# Mutating a minibinder against a Clostridiaceae nucleotidyltransferase domain

The target was a nucleotidyltransferase domain-containing protein from Clostridiaceae.

Target sequence: MFLGVNLMKDHNEMGINLQVFDEIKNSILKNPKINKAVIFGSRARGDYKKTSDIDICIYGKDIQNMDINLLEDSLNEINTPLDFDIVYFDKISKEALKINIEKDGILIYVKK

Starting binder: SLLGEENLTPEEKEEIEELIRKILKKMERAMAKRGFSPKQIEEVSKLIFIHARIMLYNGKEVNVRELRELVKLPLKELKEALRRMIEEALQ

In silico complex, binder last:
Amino acid sequence: MFLGVNLMKDHNEMGINLQVFDEIKNSILKNPKINKAVIFGSRARGDYKKTSDIDICIYGKDIQNMDINLLEDSLNEINTPLDFDIVYFDKISKEALKINIEKDGILIYVKK
Amino acid sequence: SLLGEENLTPEEKEEIEELIRKILKKMERAMAKRGFSPKQIEEVSKLIFIHARIMLYNGKEVNVRELRELVKLPLKELKEALRRMIEEALQ
């Protein structure tokens, strides 16, 4: 299927194994305020190292610091040594980052 | 002289060492939350370091989730489990 094929292909190209990738989506799914999420940074661009962080941008409405903290806690339970960085798109202060996320970001989650 | 180590570039070795540091940092945080003393964290971290090094230099993955569950055990049982994991990794 269109979305499913892209997601499976993209996790390999981002150097993220399938089980970790699925757990990331399941963690995001837990919060109904989140309506979209993308991976950005080196893993989205394809210039990552094995040790590179997994940078995630979330989109949604009325996302508070508590929501971000709960997502971080859930992501930290995933079976990987890798670190996660979470940003909320609407709270990004650097316009250059917003532009890069929209240019290079790889969609990983859309709320139905 | 373990399989895989002799085929690693300096870059691959540095990646492995960085992964070990990440694992130890996560595990030290988990042990601190369980109330382990700094000395107990140091003792357990040495065993985790040995296990992770053997696994990664032999091209195997470290099960971080399993390690996080193990630190919920009493210290004596935790050390015994880690020693067993080290023995298994050497086989």
């Amino acid at each position: 299927m269109f979305l499913g094929v892209n997601l499976m292909k993209d996790h390999n190209e981002m150097g993220i194994n399938l089980q970790v990738f699925d757990e990331i989506k399941n963690s995001i799914l837990k919060n109904p305020k989140i309506n979209k999420a993308v991976i950005f940074g080196s893993r989205a661009r394809g210039d990552y190292k094995k040790t590179s962080d997994i940078d995630i941008c979330i989109y949604g409405k009325d996302i508070q610091n508590m929501d971000i903290n709960l997502l971080e806690d859930s992501l930290n339970e995933i079976n990987t040594p890798l670190d996660f960085d979470i940003v909320y798109f609407d709270k990004i202060s650097k316009e250059a980052l917003k532009i890069n996320i929209e240019k290079d970001g790889i969609l990983i989650y859309v709320k139905k | 002289s373990l399989l895989g180590e002799e085929n690693l570039t300096p870059e691959e070795k540095e990646e492995i060492e960085e992964l070990i540091r990440k694992i130890l940092k996560k595990m030290e945080r988990a042990m601190a939350k369980r109330g382990f003393s700094p000395k107990q964290i140091e003792e357990v971290s040495k065993l985790i370091f040995i296990h992770a090094r053997i696994m990664l230099y032999n091209g195997k993955e470290v099960n971080v989730r399993e390690l996080r569950e193990l630190v919920k055990l009493p210290l004596k049982e935790l050390k015994e489990a880690l020693r067993r994991m080290i023995e298994e990794a050497l086989q």

Every structure and outcome here came from a model's prediction, and none from an experiment.

## K25R

The first mutant, K25R, ranked about the same as the starting design. In the binder's first helix, K25 had no lasting contact with the target, and arginine only grazed target D83. The charges were complementary, but so marginal a contact apparently added little, and the starting design remained the current lead.

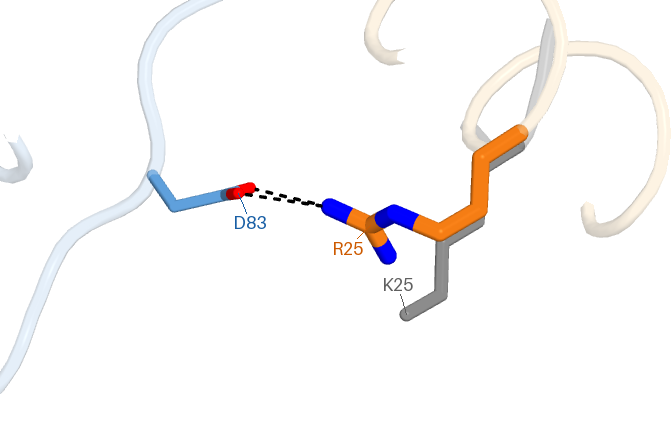
K25R is shown with target D83, with the old side chain in gray, the new one in orange and the target in blue. Dashes in these pictures mark polar contacts in a single prediction; the text counts only contacts that most of the models share.

## E61D

E61D was computed to be neutral and was not kept. It shortened an acidic side chain in a binder loop, and neither version engaged the target steadily.

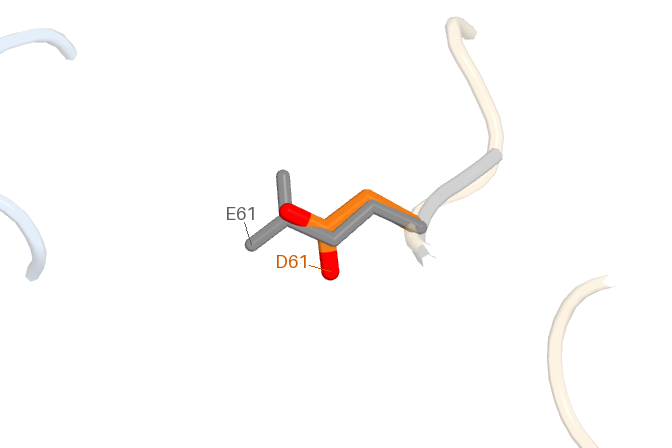
E61D is shown with no target residue near enough to draw.

## E15V

With E15V, the prediction came out level again. The glutamate in helix 1 had brushed target loop residues K49, K50 and T51, whereas valine rested against K50. Perhaps the new nonpolar contact merely offset a lost attraction to the lysines. The current lead kept E15.

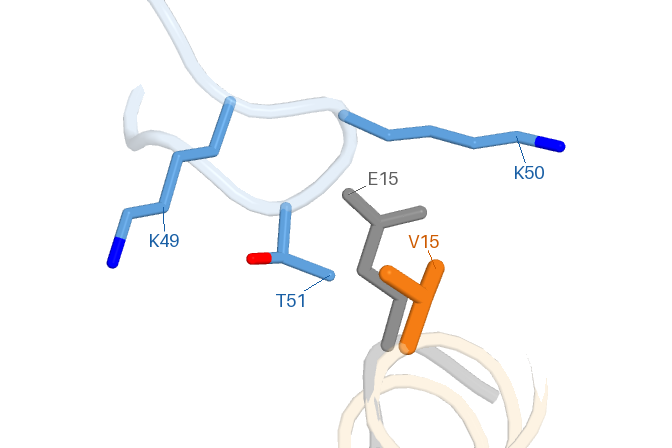
E15V appears beside target K49, K50 and T51.

## E15K+E18R+L19M+R65H

E15K+E18R+L19M+R65H was predicted to destabilize the complex severely. In the current lead, binder E18 hydrogen-bonded to target T51, and binder L19 lay against target T51 and P81. R65, in the binder's third helix, formed a salt bridge with target E23 and a hydrogen bond to the backbone of target E77. It also held target N79 through packing and a hydrogen bond from its own backbone.

The mutant could not be placed reliably, so its contacts were unknown. A shorter, mostly neutral histidine probably could not replace arginine, and the new positive charges may have repelled the target's lysines, but the four effects could not be separated.

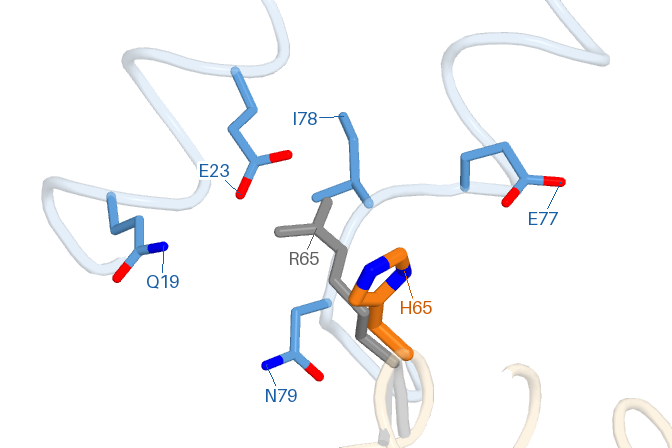
R65H, with the mutant laid onto the earlier design's pose, is shown with target Q19, E23, E77, I78 and N79.

## R68V

R68V came out behind in the prediction. From helix 3, the arginine had formed a salt bridge with target E77, while the short, uncharged valine found no steady partner. Losing that charge pair was the likely cost.

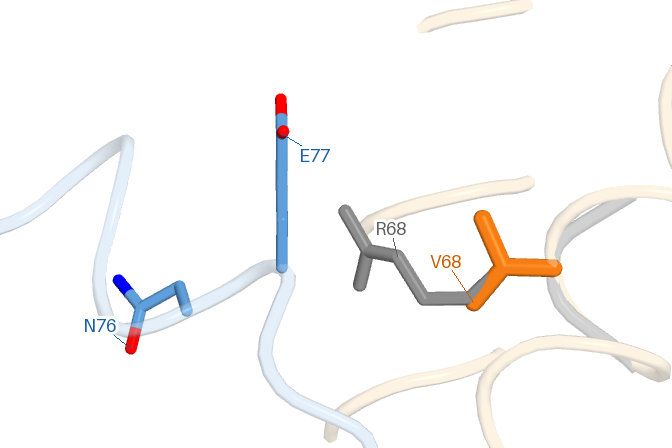
R68V is drawn next to target N76 and E77.

## L2V+T9S+E15V+K60R

L2V+T9S+E15V+K60R was expected to leave affinity about where it was. Binder loop positions 2, 9 and 60 had no persistent target contact before or after. V15 again settled against target K50 without evident benefit, and none of the four mutations was carried forward.

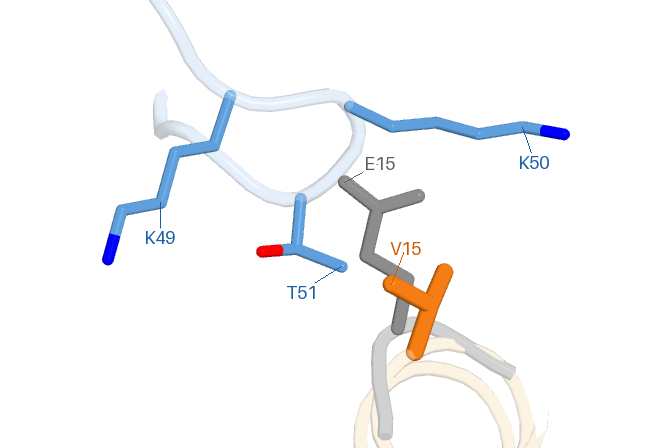
The E15V mutation of this mutant is shown with target K49, K50 and T51.

## I23L

I23L ranked worse than the current lead. The isoleucine in helix 1 had sat against target P81, which leucine hardly reached, and binder L19 lost its contact with that proline too. Since the two isomers differ in where they branch, the proline ring seemed to need a particular shape as well as hydrophobicity.

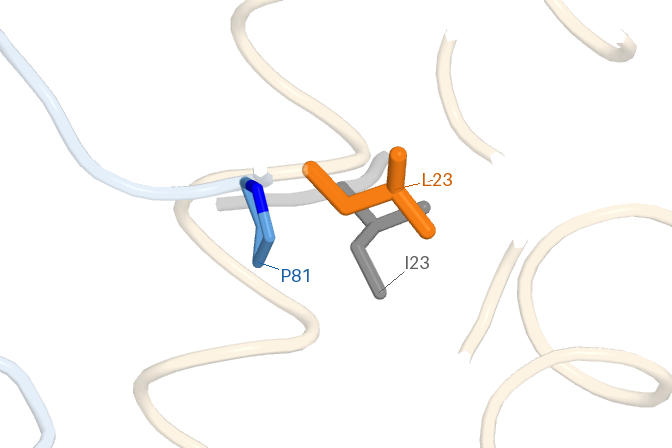
I23L is shown beside target P81.

## R65D

R65D was computed to be strongly unfavorable. Arginine had linked target E23, E77 and N79, and with aspartate no dependable binding arrangement emerged. A short acid presumably could not span those residues and would have faced two target glutamates. This single mutation showed that a change at position 65 was enough to disrupt the modelled complex.

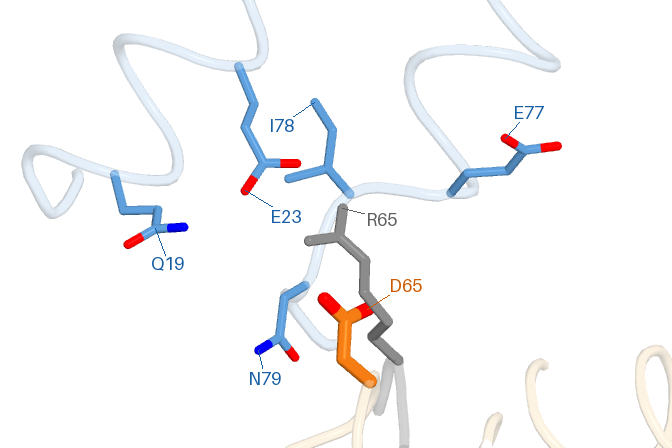
R65D appears with target Q19, E23, E77, I78 and N79.

## E15D+E18D+R65S+R68K

E15D+E18D+R65S+R68K came out far behind, with no trustworthy placement in the prediction. Three mutations kept their charge but lost reach, which may have weakened binder E18's hydrogen bond to target T51 and binder R68's salt bridge to target E77. Serine at 65 had no charge to offer target E23. That made it a reasonable suspect, though it was not tested alone.

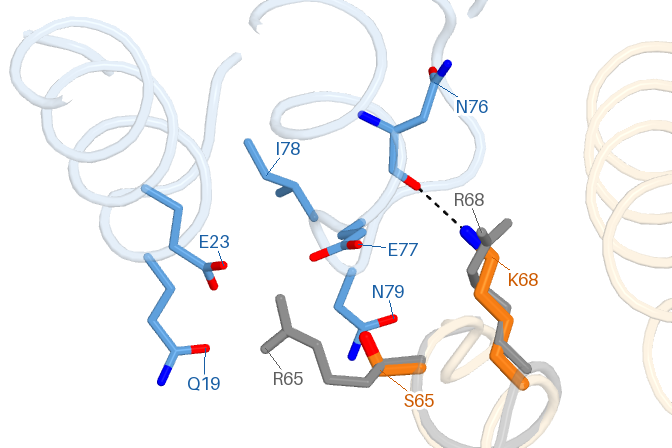
R65S and R68K are shown with target Q19, E23, N76, E77, I78 and N79.

## T9S+L19E+M27L+V64T

For T9S+L19E+M27L+V64T, affinity was expected to drop sharply. Binder T9 and M27 had made no steady target contact. Binder L19 and V64, however, both touched target P81, and V64 also met target T80 and hydrogen-bonded through its backbone to target N79.

The mutant's position on the target was too uncertain to read. Putting a charge and a hydroxyl into this nonpolar cluster plausibly spoiled it, although no one mutation could be blamed.

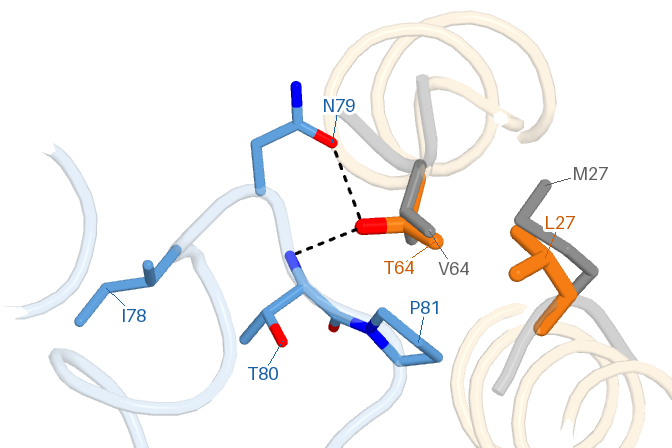
V64T and M27L are drawn with target I78, N79, T80 and P81.

## E15Q+E18S+I23L+R65D

E15Q+E18S+I23L+R65D ranked far worse and gave no reliable model of the complex. It altered the binder's contacts with target T51 and P81 and removed the arginine that reached target E23. R65D alone had produced a large loss, so it could have accounted for this one, leaving the share of the others unclear.

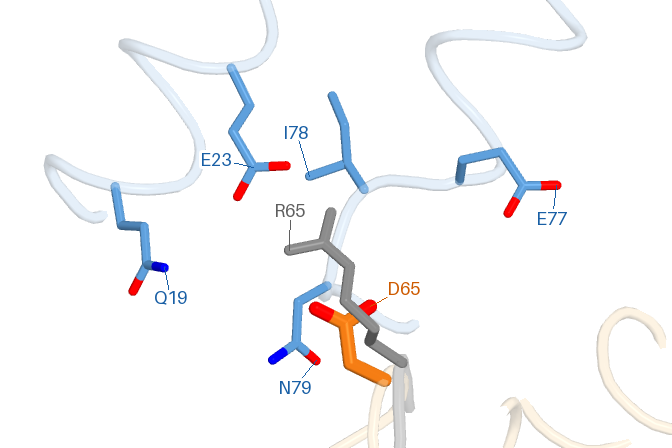
The R65D mutation of this mutant is shown with target Q19, E23, E77, I78 and N79.

## L56Y

L56Y came out ahead in the prediction and replaced the starting design as the current lead. The leucine in helix 2 had no lasting target contact, while tyrosine just reached target P81. Aromatic rings often pair well with proline, so it may have extended the surface around that residue, but so light a touch explained the gain only in part.

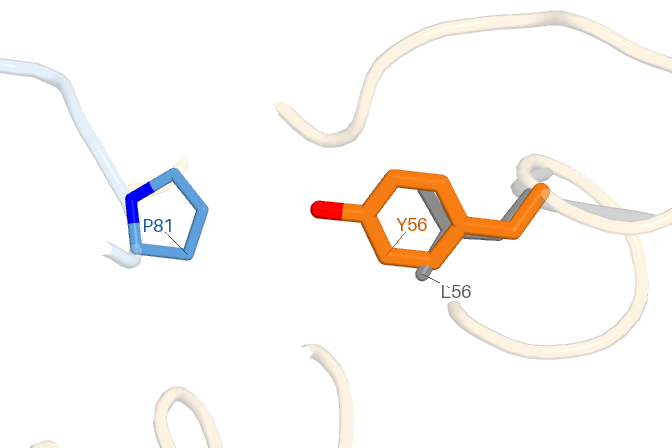
L56Y is shown next to target P81.

## I16A+K25R+L67I+L70A

Added on top of L56Y, I16A+K25R+L67I+L70A was predicted to stabilize the complex, and all four mutations were kept. Position 16 in helix 1 and positions 67 and 70 in helix 3 engaged the target steadily in neither form. R25 only skimmed target D83, as it had when K25R alone made no difference. These contacts did not explain the gain, though the binder's helices may have settled together differently.

In this new lead, compared with the start, binder L19 also touched target K50, binder K22 reached target P81, and binder K26 formed a salt bridge with target D83. Binder R68 now lay against target E77 and hydrogen-bonded to the backbone of target N76.

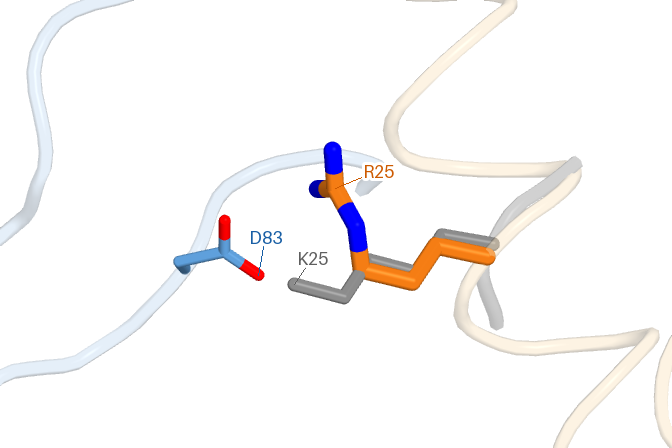
The K25R mutation of this mutant appears with target D83.

## E15V, revisited

On the current lead, E15V ranked neither better nor worse. Valine traded glancing contacts with target K50 and T51 for packing against K50, much as before, and E15 stayed.

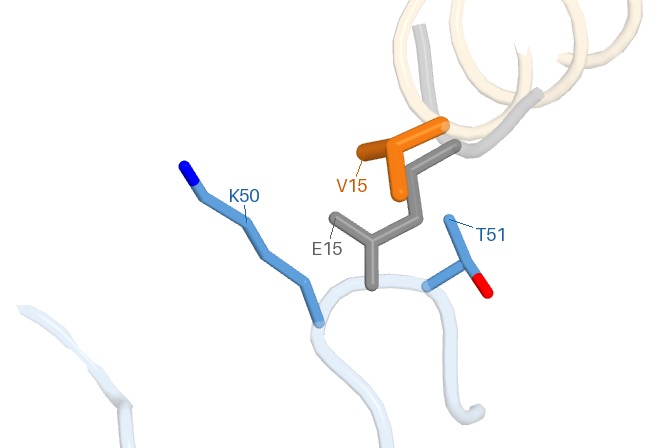
E15V is drawn with target K50 and T51.

## E15D+K22G+R65A+R68A

E15D+K22G+R65A+R68A was expected to reduce affinity greatly. Binder K22 had formed salt bridges with target D53 and D83, while the two arginines had engaged target E23, N76, E77 and N79. No credible docked arrangement remained. Stripping three positive side chains from opposite an acidic surface was the likely cause, and glycine may also have loosened helix 1.

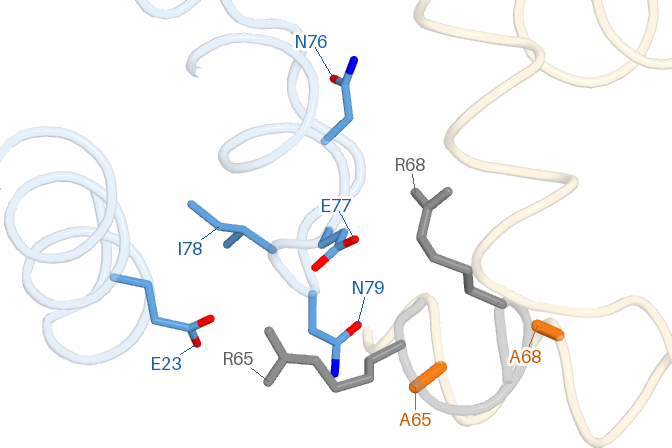
R65A and R68A are shown with target E23, N76, E77, I78 and N79.

## L3P

L3P left the ranking essentially unchanged and was not adopted. Neither residue in this N-terminal binder loop held on to the target. Elsewhere, a close approach between two negative charges, binder E69 and target E77, disappeared without any net computed benefit.

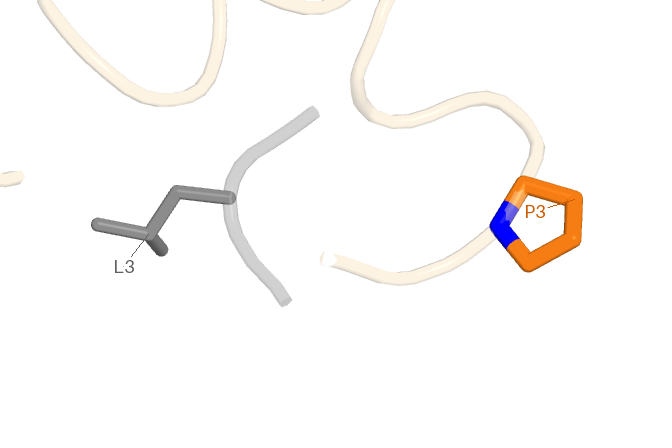
L3P is shown with the old binder laid onto the new pose and no target residue close enough to draw.

## K26V

K26V was computed to be highly unfavorable. From helix 1, the lysine had leaned on target P81, hydrogen-bonded to the backbone of target L82 and paired with target D83. Valine kept none of this, and binder K22 also lost its contact with P81. Binder E69 again ceased to crowd target E77, which did not compensate. The site appeared to need both lysine's long carbon chain and its charged tip.

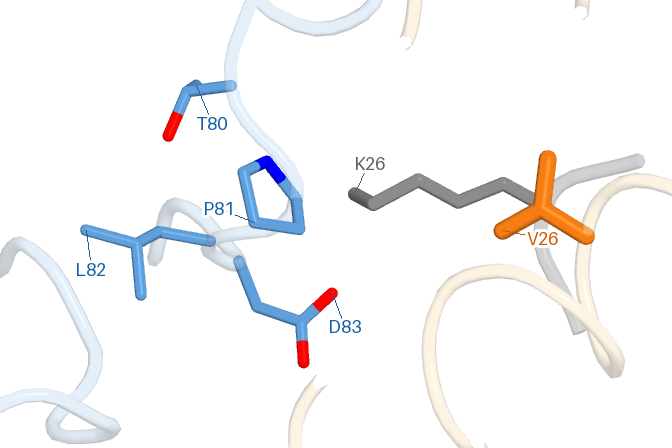
K26V appears with target T80, P81, L82 and D83.

## I16A+K25R+L56Y+L67I+L70A

The best design overall carried these five mutations and ranked far better than the start, with a confidently predicted interface.

Final binder: SLLGEENLTPEEKEEAEELIRKILRKMERAMAKRGFSPKQIEEVSKLIFIHARIMYYNGKEVNVREIREAVKLPLKELKEALRRMIEEALQ

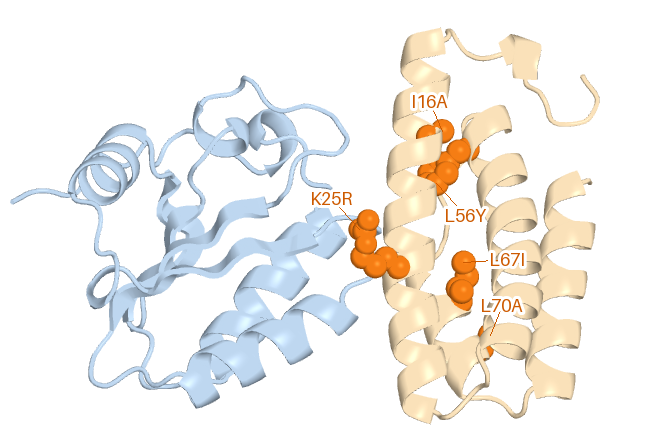
The whole final complex is shown with the target in pale blue, the binder in pale orange and the side chains that differ from the start as orange spheres.

So what did this target want from a binder? The predictions favored a nonpolar cluster around target P81, made of binder L19, I23 and V64, with isoleucine preferred over leucine at 23 and tyrosine over leucine at nearby 56. Around it they favored long, positive side chains: K22 facing target D53 and D83, K26 facing target L82 and D83, R65 spanning target E23, E77 and N79, and R68 beside target N76 and E77. Binder E18 and N63 added hydrogen bonds to target T51 and N79, respectively, though neither was probed alone.

The predictions tolerated valine at binder position 15 and several loop mutations outside the interface. They disfavored short, uncharged replacements at 26 and 68, an acid at 65 and, less certainly, polar residues at 19 and 64. Both predicted gains came from keeping the main contact residues and changing positions around them.